An exposed tyrosine in a loop of the target, a DUF177 domain-containing protein from a Bacteroidota bacterium, lay under both helices of a 63-residue minibinder. The site continued across an acidic and hydrophobic helix to a proline-rich loop. All structures and effects described here were computed, and none was measured in an experiment.

Target sequence: MFDLKQFMIPYIGLSQGEHRFEYKINELFFEELGYSEMKQGLFKINLDLLKQSSMMTLNFEIKGESTVTCDRCLDEFILPIEAEQKLFVKFGDETHEETDEIFILSRNEQELDVAQFIYEYIILAMPPVFTHPEGECNPEIEKKLEELKPKNNNNDDIDPRWDILKNLK

Starting binder: QDADEAFDAFKARIERKMARQLPGRYSPDEVRAFFRRFDRNFAAARERHEERERARRRRRRRQ

Predicted structure:
Amino acid sequence: MFDLKQFMIPYIGLSQGEHRFEYKINELFFEELGYSEMKQGLFKINLDLLKQSSMMTLNFEIKGESTVTCDRCLDEFILPIEAEQKLFVKFGDETHEETDEIFILSRNEQELDVAQFIYEYIILAMPPVFTHPEGECNPEIEKKLEELKPKNNNNDDIDPRWDILKNLK
Amino acid sequence: QDADEAFDAFKARIERKMARQLPGRYSPDEVRAFFRRFDRNFAAARERHEERERARRRRRRRQ
């Protein structure tokens, strides 16, 4: 049973100073949030929380991998994903996000939920297209795509659209 | 209904961050590709969530 309560930090009970939290998440984390694109993923999160009298500073270190479909060859592969993010938590009348890096937590709250931040940081760390590292696509598909490239020995100039054709693979 | 509002708020929060952070890291075409993939996956996730909620309501009525 995966329980999102583990991501609720009862900060009122924490002493001032540094605190460390470790999380391990898989596809159940994303399923429980109900809005994830991840089919299979495994991540380790190290969270350093510095509690001060009027604010908290959170430093997220996220390392993991997800199974994705290659946009070039259409085979699945394991994409490594890493991110580092810093969040400043301050207190006010209503809970809201003031900036990407500054979160205001209502003084009436007793816990800080970090699950949604972790998910957002993973999404933002993904590349815009998924492709295998160079030379690691299906060899048969790579050979076929190379044979289909326009190779005109009479043209010394490289077509500027050539990079676009590489991304269609 | 409150789940629908949470979905929309979460989507908007991520989209604002994408709009602010991705143009400095990627070309305009890459940013558009990122947004298209996000939209598709979010729509699929909403459909899965709605189906789970309908199934939960059916189980409660039978009990």

The binder's first helix ran from that tyrosine, Y35, toward the target's E97, D100 and E120, while its second lay along the target's P128 and E37. Each variant introduced binder mutations into the baseline, the best design up to that point.

F10→Y/R20→A/E30→F altered a ring packed on the target's Y35, Y119 and E120, a salt bridge to its D100, and a contact with its P128. Predicted affinity decreased sharply. No reliable binding pose emerged, so the responsible mutation could not be identified.

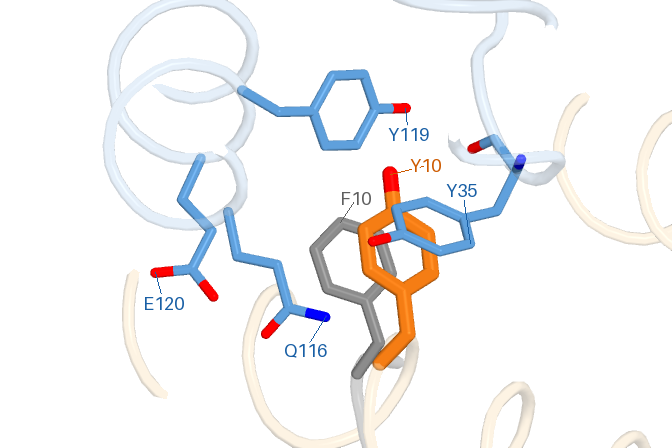
F10→Y overlaid on the baseline pose, with the old side chain in gray, the new one in orange and target residues Y35, Q116, Y119 and E120 in blue. In every panel, a dashed line is a polar contact in that particular model; a bond that most other predictions lack is treated as absent in the text.

F10→Y/E30→D/A45→L changed two of the same positions and an alanine resting on the target's Y35. This variant also underperformed badly in silico, again without a dependable pose. The shared tyrosine hydroxyl may be hard to bury, but it was never tested alone.

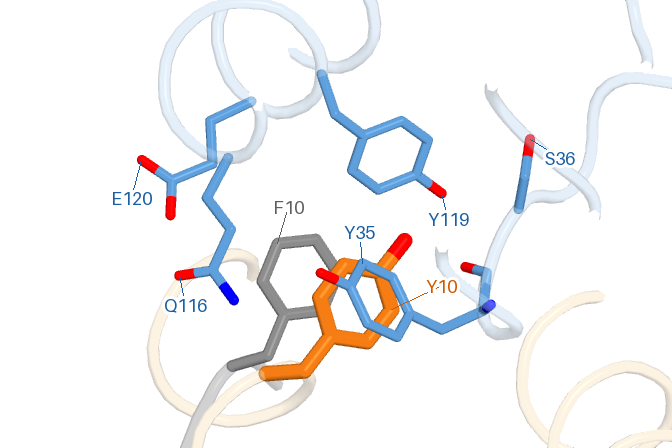
F10→Y overlaid on the baseline pose beside target residues Y35, S36, Y119 and E120.

A45→F enlarged only the alanine against the target's Y35. A large decrease in predicted affinity followed. The new ring merely grazed the target's G34, the binder shifted, and its F7 and F10 lost hold of Y35. The space probably accommodates only a small side chain.

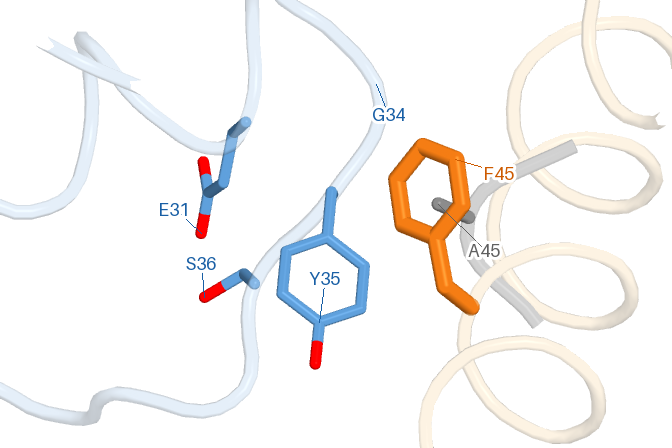
A45→F near target residues G34, Y35 and S36.

R20→P replaced the first-helix arginine paired with the target's D100. The variant fell far below the baseline in silico. Proline made no lasting contact, and although the binder's R16 took over the salt bridge in a shifted pose, its Q21 lost a hydrogen bond to D100. Helix distortion by proline may have compounded the loss of charge.

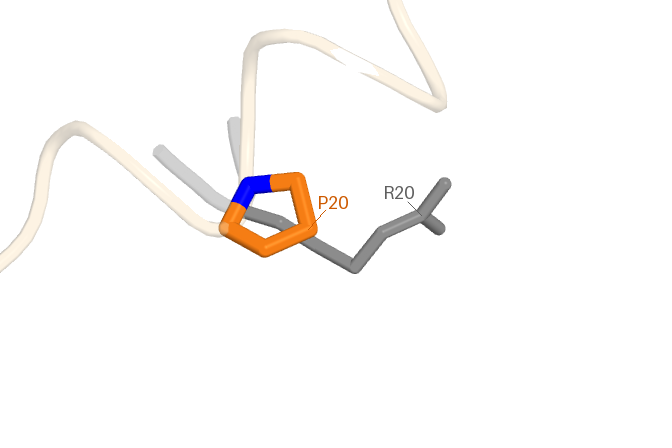
R20→P with the earlier binder overlaid on the new pose and no target residue near enough to draw.

R25→A removed a side chain hydrogen-bonded to the backbone of the target's L124. Predicted affinity dropped steeply. Alanine could not reach the target, and the binder moved, losing contacts with the target's Y119, D100 and P127. The arginine may have helped to fix the starting orientation.

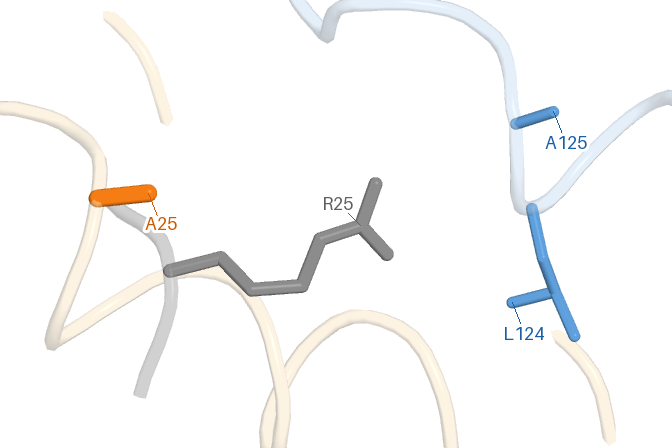
R25→A beside target residues L124 and A125.

E30→W/F34→R/R37→Q changed three residues touching the target's P128. Binder F34 had also packed on I123 and P127, while binder R37 had engaged the target's E37, F130 and loop backbone. The combination underperformed in silico. In a shifted pose, R34 hydrogen-bonded to the backbone of the target's I123 and M126, while W30 and Q37 packed only on P128. The new polar bonds apparently did not compensate for the original ring and long arginine.

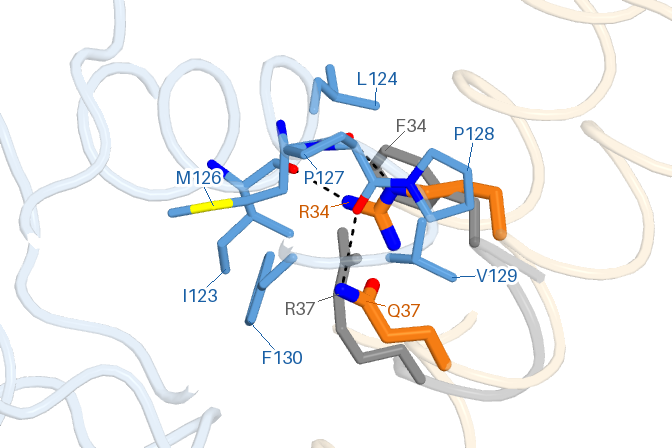
F34→R/R37→Q against target residues I123, M126, P127, P128 and F130.

F35→R replaced a second-helix phenylalanine that had no sustained target contact. Predicted affinity increased, and the variant became the baseline. The arginine also stayed clear of the target, but binder I14 now packed on the target's I123 and binder R48 paired with its E37. The effect was presumably indirect, perhaps through altered helix packing or added positive charge near an acidic target.

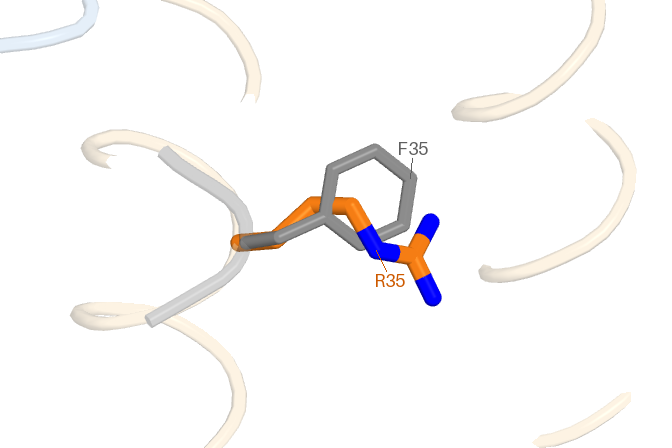
F35→R, with no target residue near enough to draw.

F42→L shrank a residue packed on the target's Y35. It outperformed the baseline in silico and was carried forward. Leucine only brushed Y35, while binder F10 gained the target's I123, Q21 bonded to its Q85, and F34 moved from its I123 to L124. The smaller side chain may have let the helices settle more favorably.

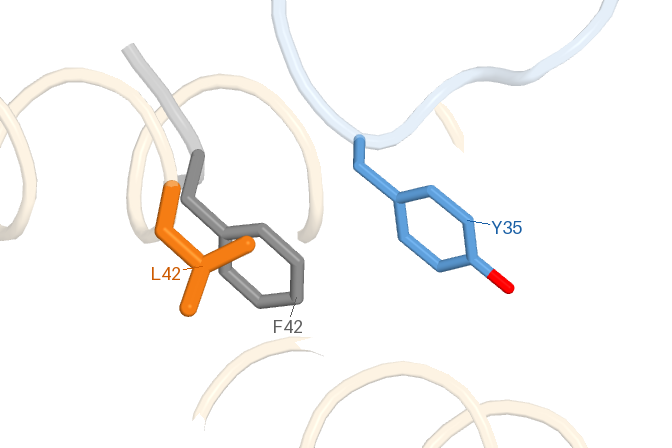
F42→L beside the target's Y35.

A12→R/G24→A/R52→K involved three positions without persistent target contacts. Predicted affinity was essentially unchanged, and the baseline was retained. None of the new side chains engaged the target, and an added salt bridge from binder R20 to its E101 brought no evident benefit.

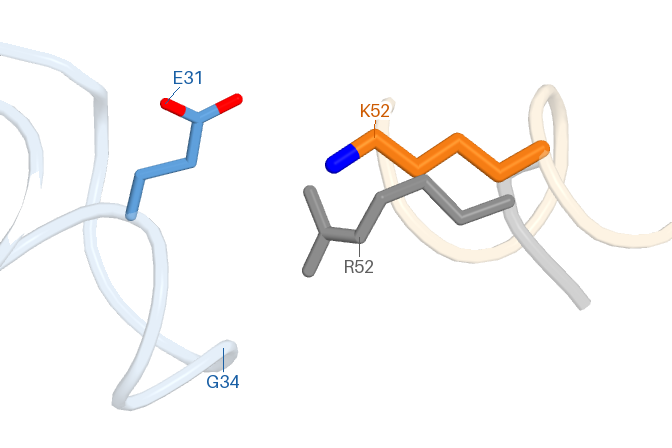
R52→K near target residues E31 and G34.

E30→K/F34→Y/R37→N altered binder E30 on the target's P128, F34 on its L124 and P128, and R37, which now paired with its D71 and packed on F130. Predicted affinity decreased. K30 and the new Y34 still packed on P128, and Y34 and N37 bonded to the target backbone, but N37 reached neither D71 nor F130. As with the earlier glutamine, shortening the arginine was a plausible cause, though it was not isolated.

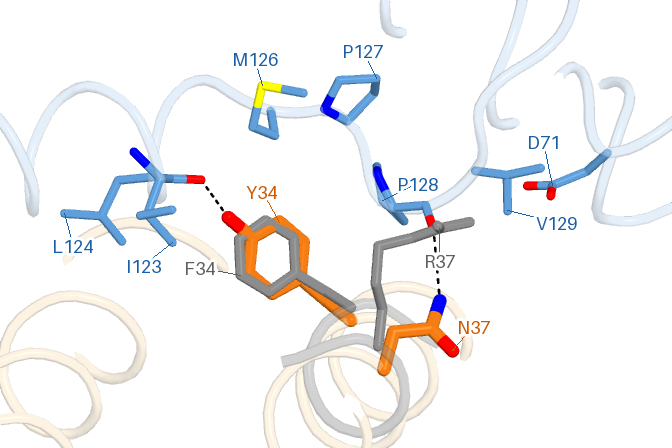
F34→Y/R37→N among target residues D71, I123, L124, P127 and P128.

M18→I exchanged a residue in marginal contact with the target's L124. The variant performed on a par with the baseline in silico and was not kept. Isoleucine was just as peripheral, suggesting that either hydrophobic residue served there.

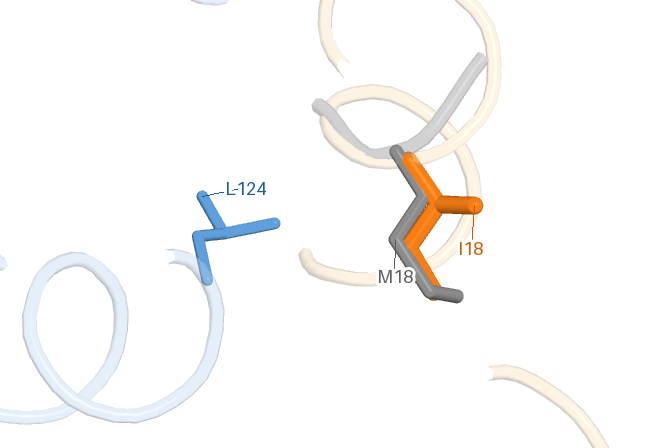
M18→I beside the target's L124.

A6→R lengthened a side chain that lightly touched the target's Y35. No appreciable change in predicted affinity resulted, so the alanine stayed. Arginine packed on Y35 and hydrogen-bonded to the backbone of the target's L33, gains perhaps offset by the cost of ordering a flexible side chain.

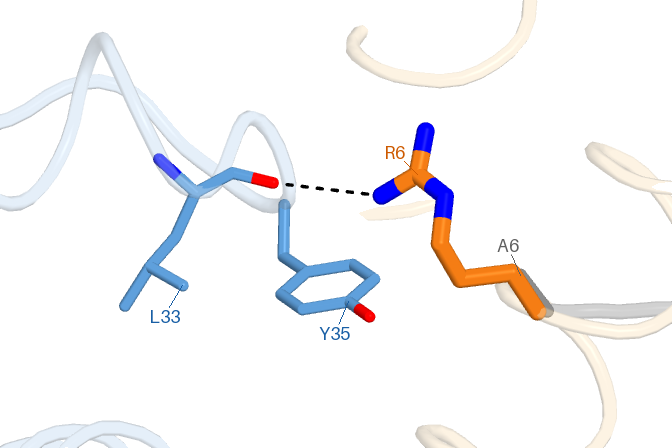
A6→R near target residues L33 and Y35.

H49→E placed a negative charge at a position with no regular target contact. Predicted affinity held level, and the baseline stood. The glutamate likewise did not engage the target, which probably explained the tolerance.

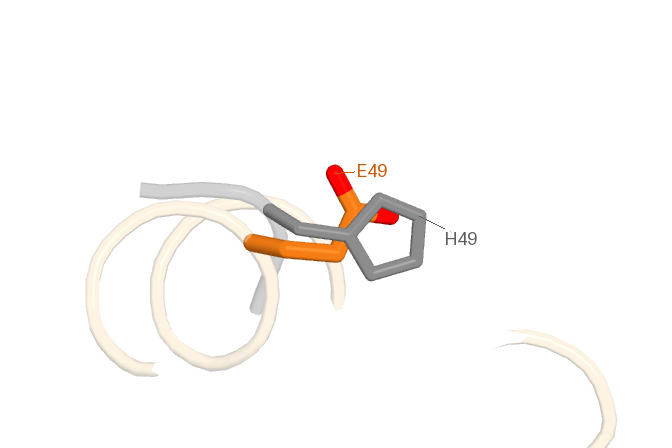
H49→E, with no target residue near enough to draw.

N41→D charged a residue that only skimmed the target's Y35. The variant matched the baseline in silico without replacing it. Aspartate packed on the target's E37, while binder R48 lost its packing there. The contacts did not explain why the neighboring like charges carried no evident penalty.

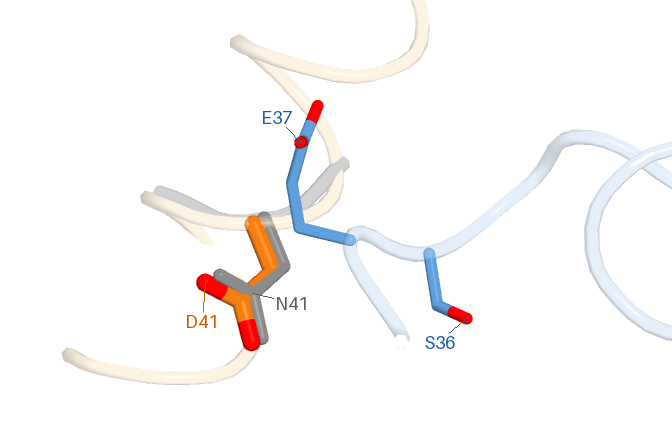
N41→D beside target residues S36 and E37.

F10→S/K17→W/Q21→T removed the ring spanning the target's Y35, Y119, E120 and I123, the lysine bridging its E97 and E120, and the glutamine bonded to its Q85. Predicted affinity decreased greatly, and no credible pose was obtained. Losing a hydrophobic anchor and charge pairing together was a likely cause, but their shares could not be separated.

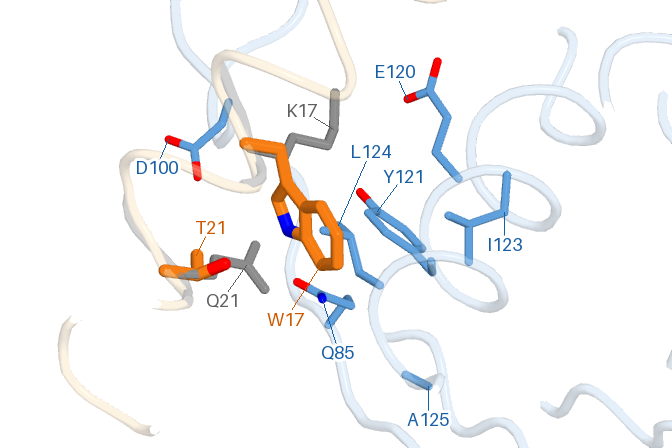
K17→W/Q21→T overlaid on the baseline pose near target residues Q85, D100, E120, Y121 and L124.

A6→S/F7→L/Q21→A changed the two residues near the binder's N-terminus that touched the target's Y35, along with the partner of its Q85. This set underperformed by a wide margin in silico. S6 and A21 made no stable contacts, and L7 only grazed the target's G34. Lost aromatic packing, the lost hydrogen bond or both may have been responsible.

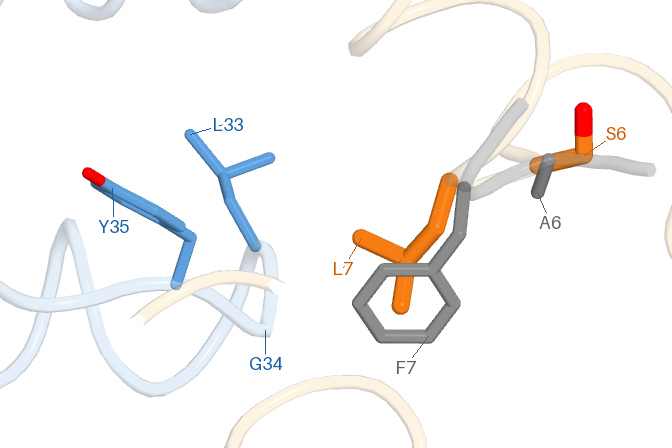
A6→S/F7→L near target residues L33, G34 and Y35.

A6→G/I14→M/E50→R changed a light contact with the target's Y35, an isoleucine on its E120 and I123, and a glutamate away from the interface. Predicted affinity increased, and all three mutations entered the baseline. M14 extended its packing to the target's L124, binder K17 gained the target's Y121, and binder Q21 also reached L124. G6 remained marginal and R50 made no steady contact. Methionine's reach offered the most direct explanation, although the other mutations may have contributed.

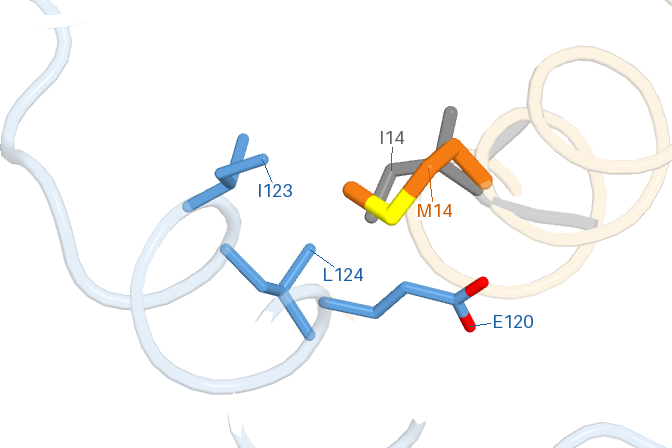
I14→M against target residues E120, I123 and L124.

H49→E was then applied to the new baseline, where the histidine still lay off the interface. The two designs were comparable in silico, and the mutation was not adopted. The glutamate again found no target partner.

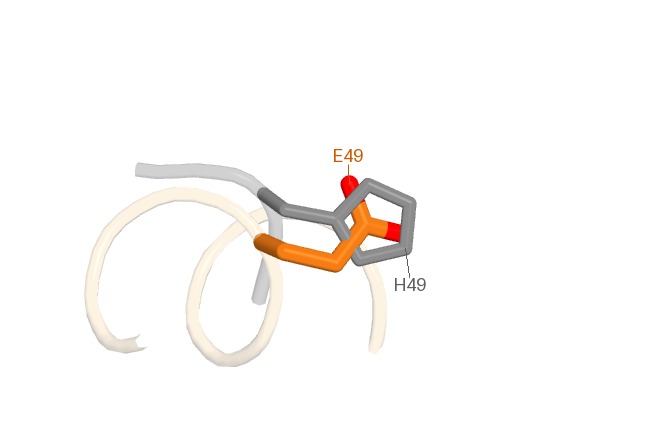
H49→E in the updated binder, with no target residue near enough to draw.

N41→D was also repeated, with the asparagine now packing on the target's E37 and sharing a backbone hydrogen bond with it. Predicted affinity remained about the same, leaving the baseline in place. Aspartate kept the packing but not the bond, a loss possibly balanced by new hydrogen bonds from binder A45 and R48 to the target's E37 and S36.

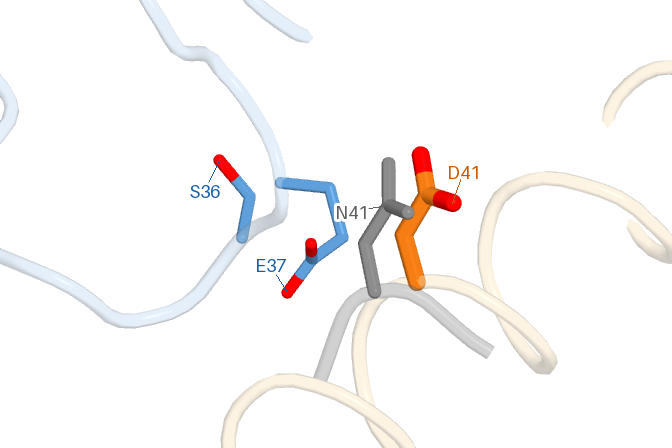
N41→D in the updated binder beside target residues S36 and E37.

The best design overall carried A6→G/I14→M/F35→R/F42→L/E50→R. It far outperformed the starting binder in silico and had a confidently modelled interface.

Final binder: QDADEGFDAFKARMERKMARQLPGRYSPDEVRAFRRRFDRNLAAARERHRERERARRRRRRRQ

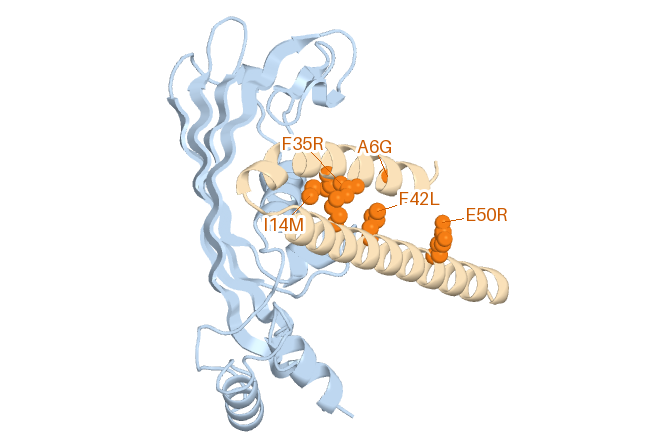
The final complex, with the target in pale blue, the binder in pale orange and the side chains that differ from the start as orange spheres.

Taken together, the predictions favored surrounding the target's Y35 with phenylalanines at binder positions 7 and 10, a small residue at 45, and leucine over phenylalanine at 42. The hydrophobic patch at the target's I123, L124 and P128 suited binder M14 and F34, and the acidic group of E97, D100 and E120 was matched by basic residues at binder positions 13, 16, 17 and 20. The favored designs also kept binder Q21 by the target's Q85, R37 along its P127–F130 loop, and R48 by its E37. Support for positions 7, 10, 14, 17, 21, 34 and 37 came from combined mutations and was therefore less direct.

The predictions argued most clearly against a bulky ring at binder position 45, proline at 20 and truncation of R25, although the last was tested only in the starting design and R25 was not among the final contacts. Binder positions 6, 18, 41 and 49 tolerated substitution, but extra contacts at the rim did not by themselves raise predicted affinity.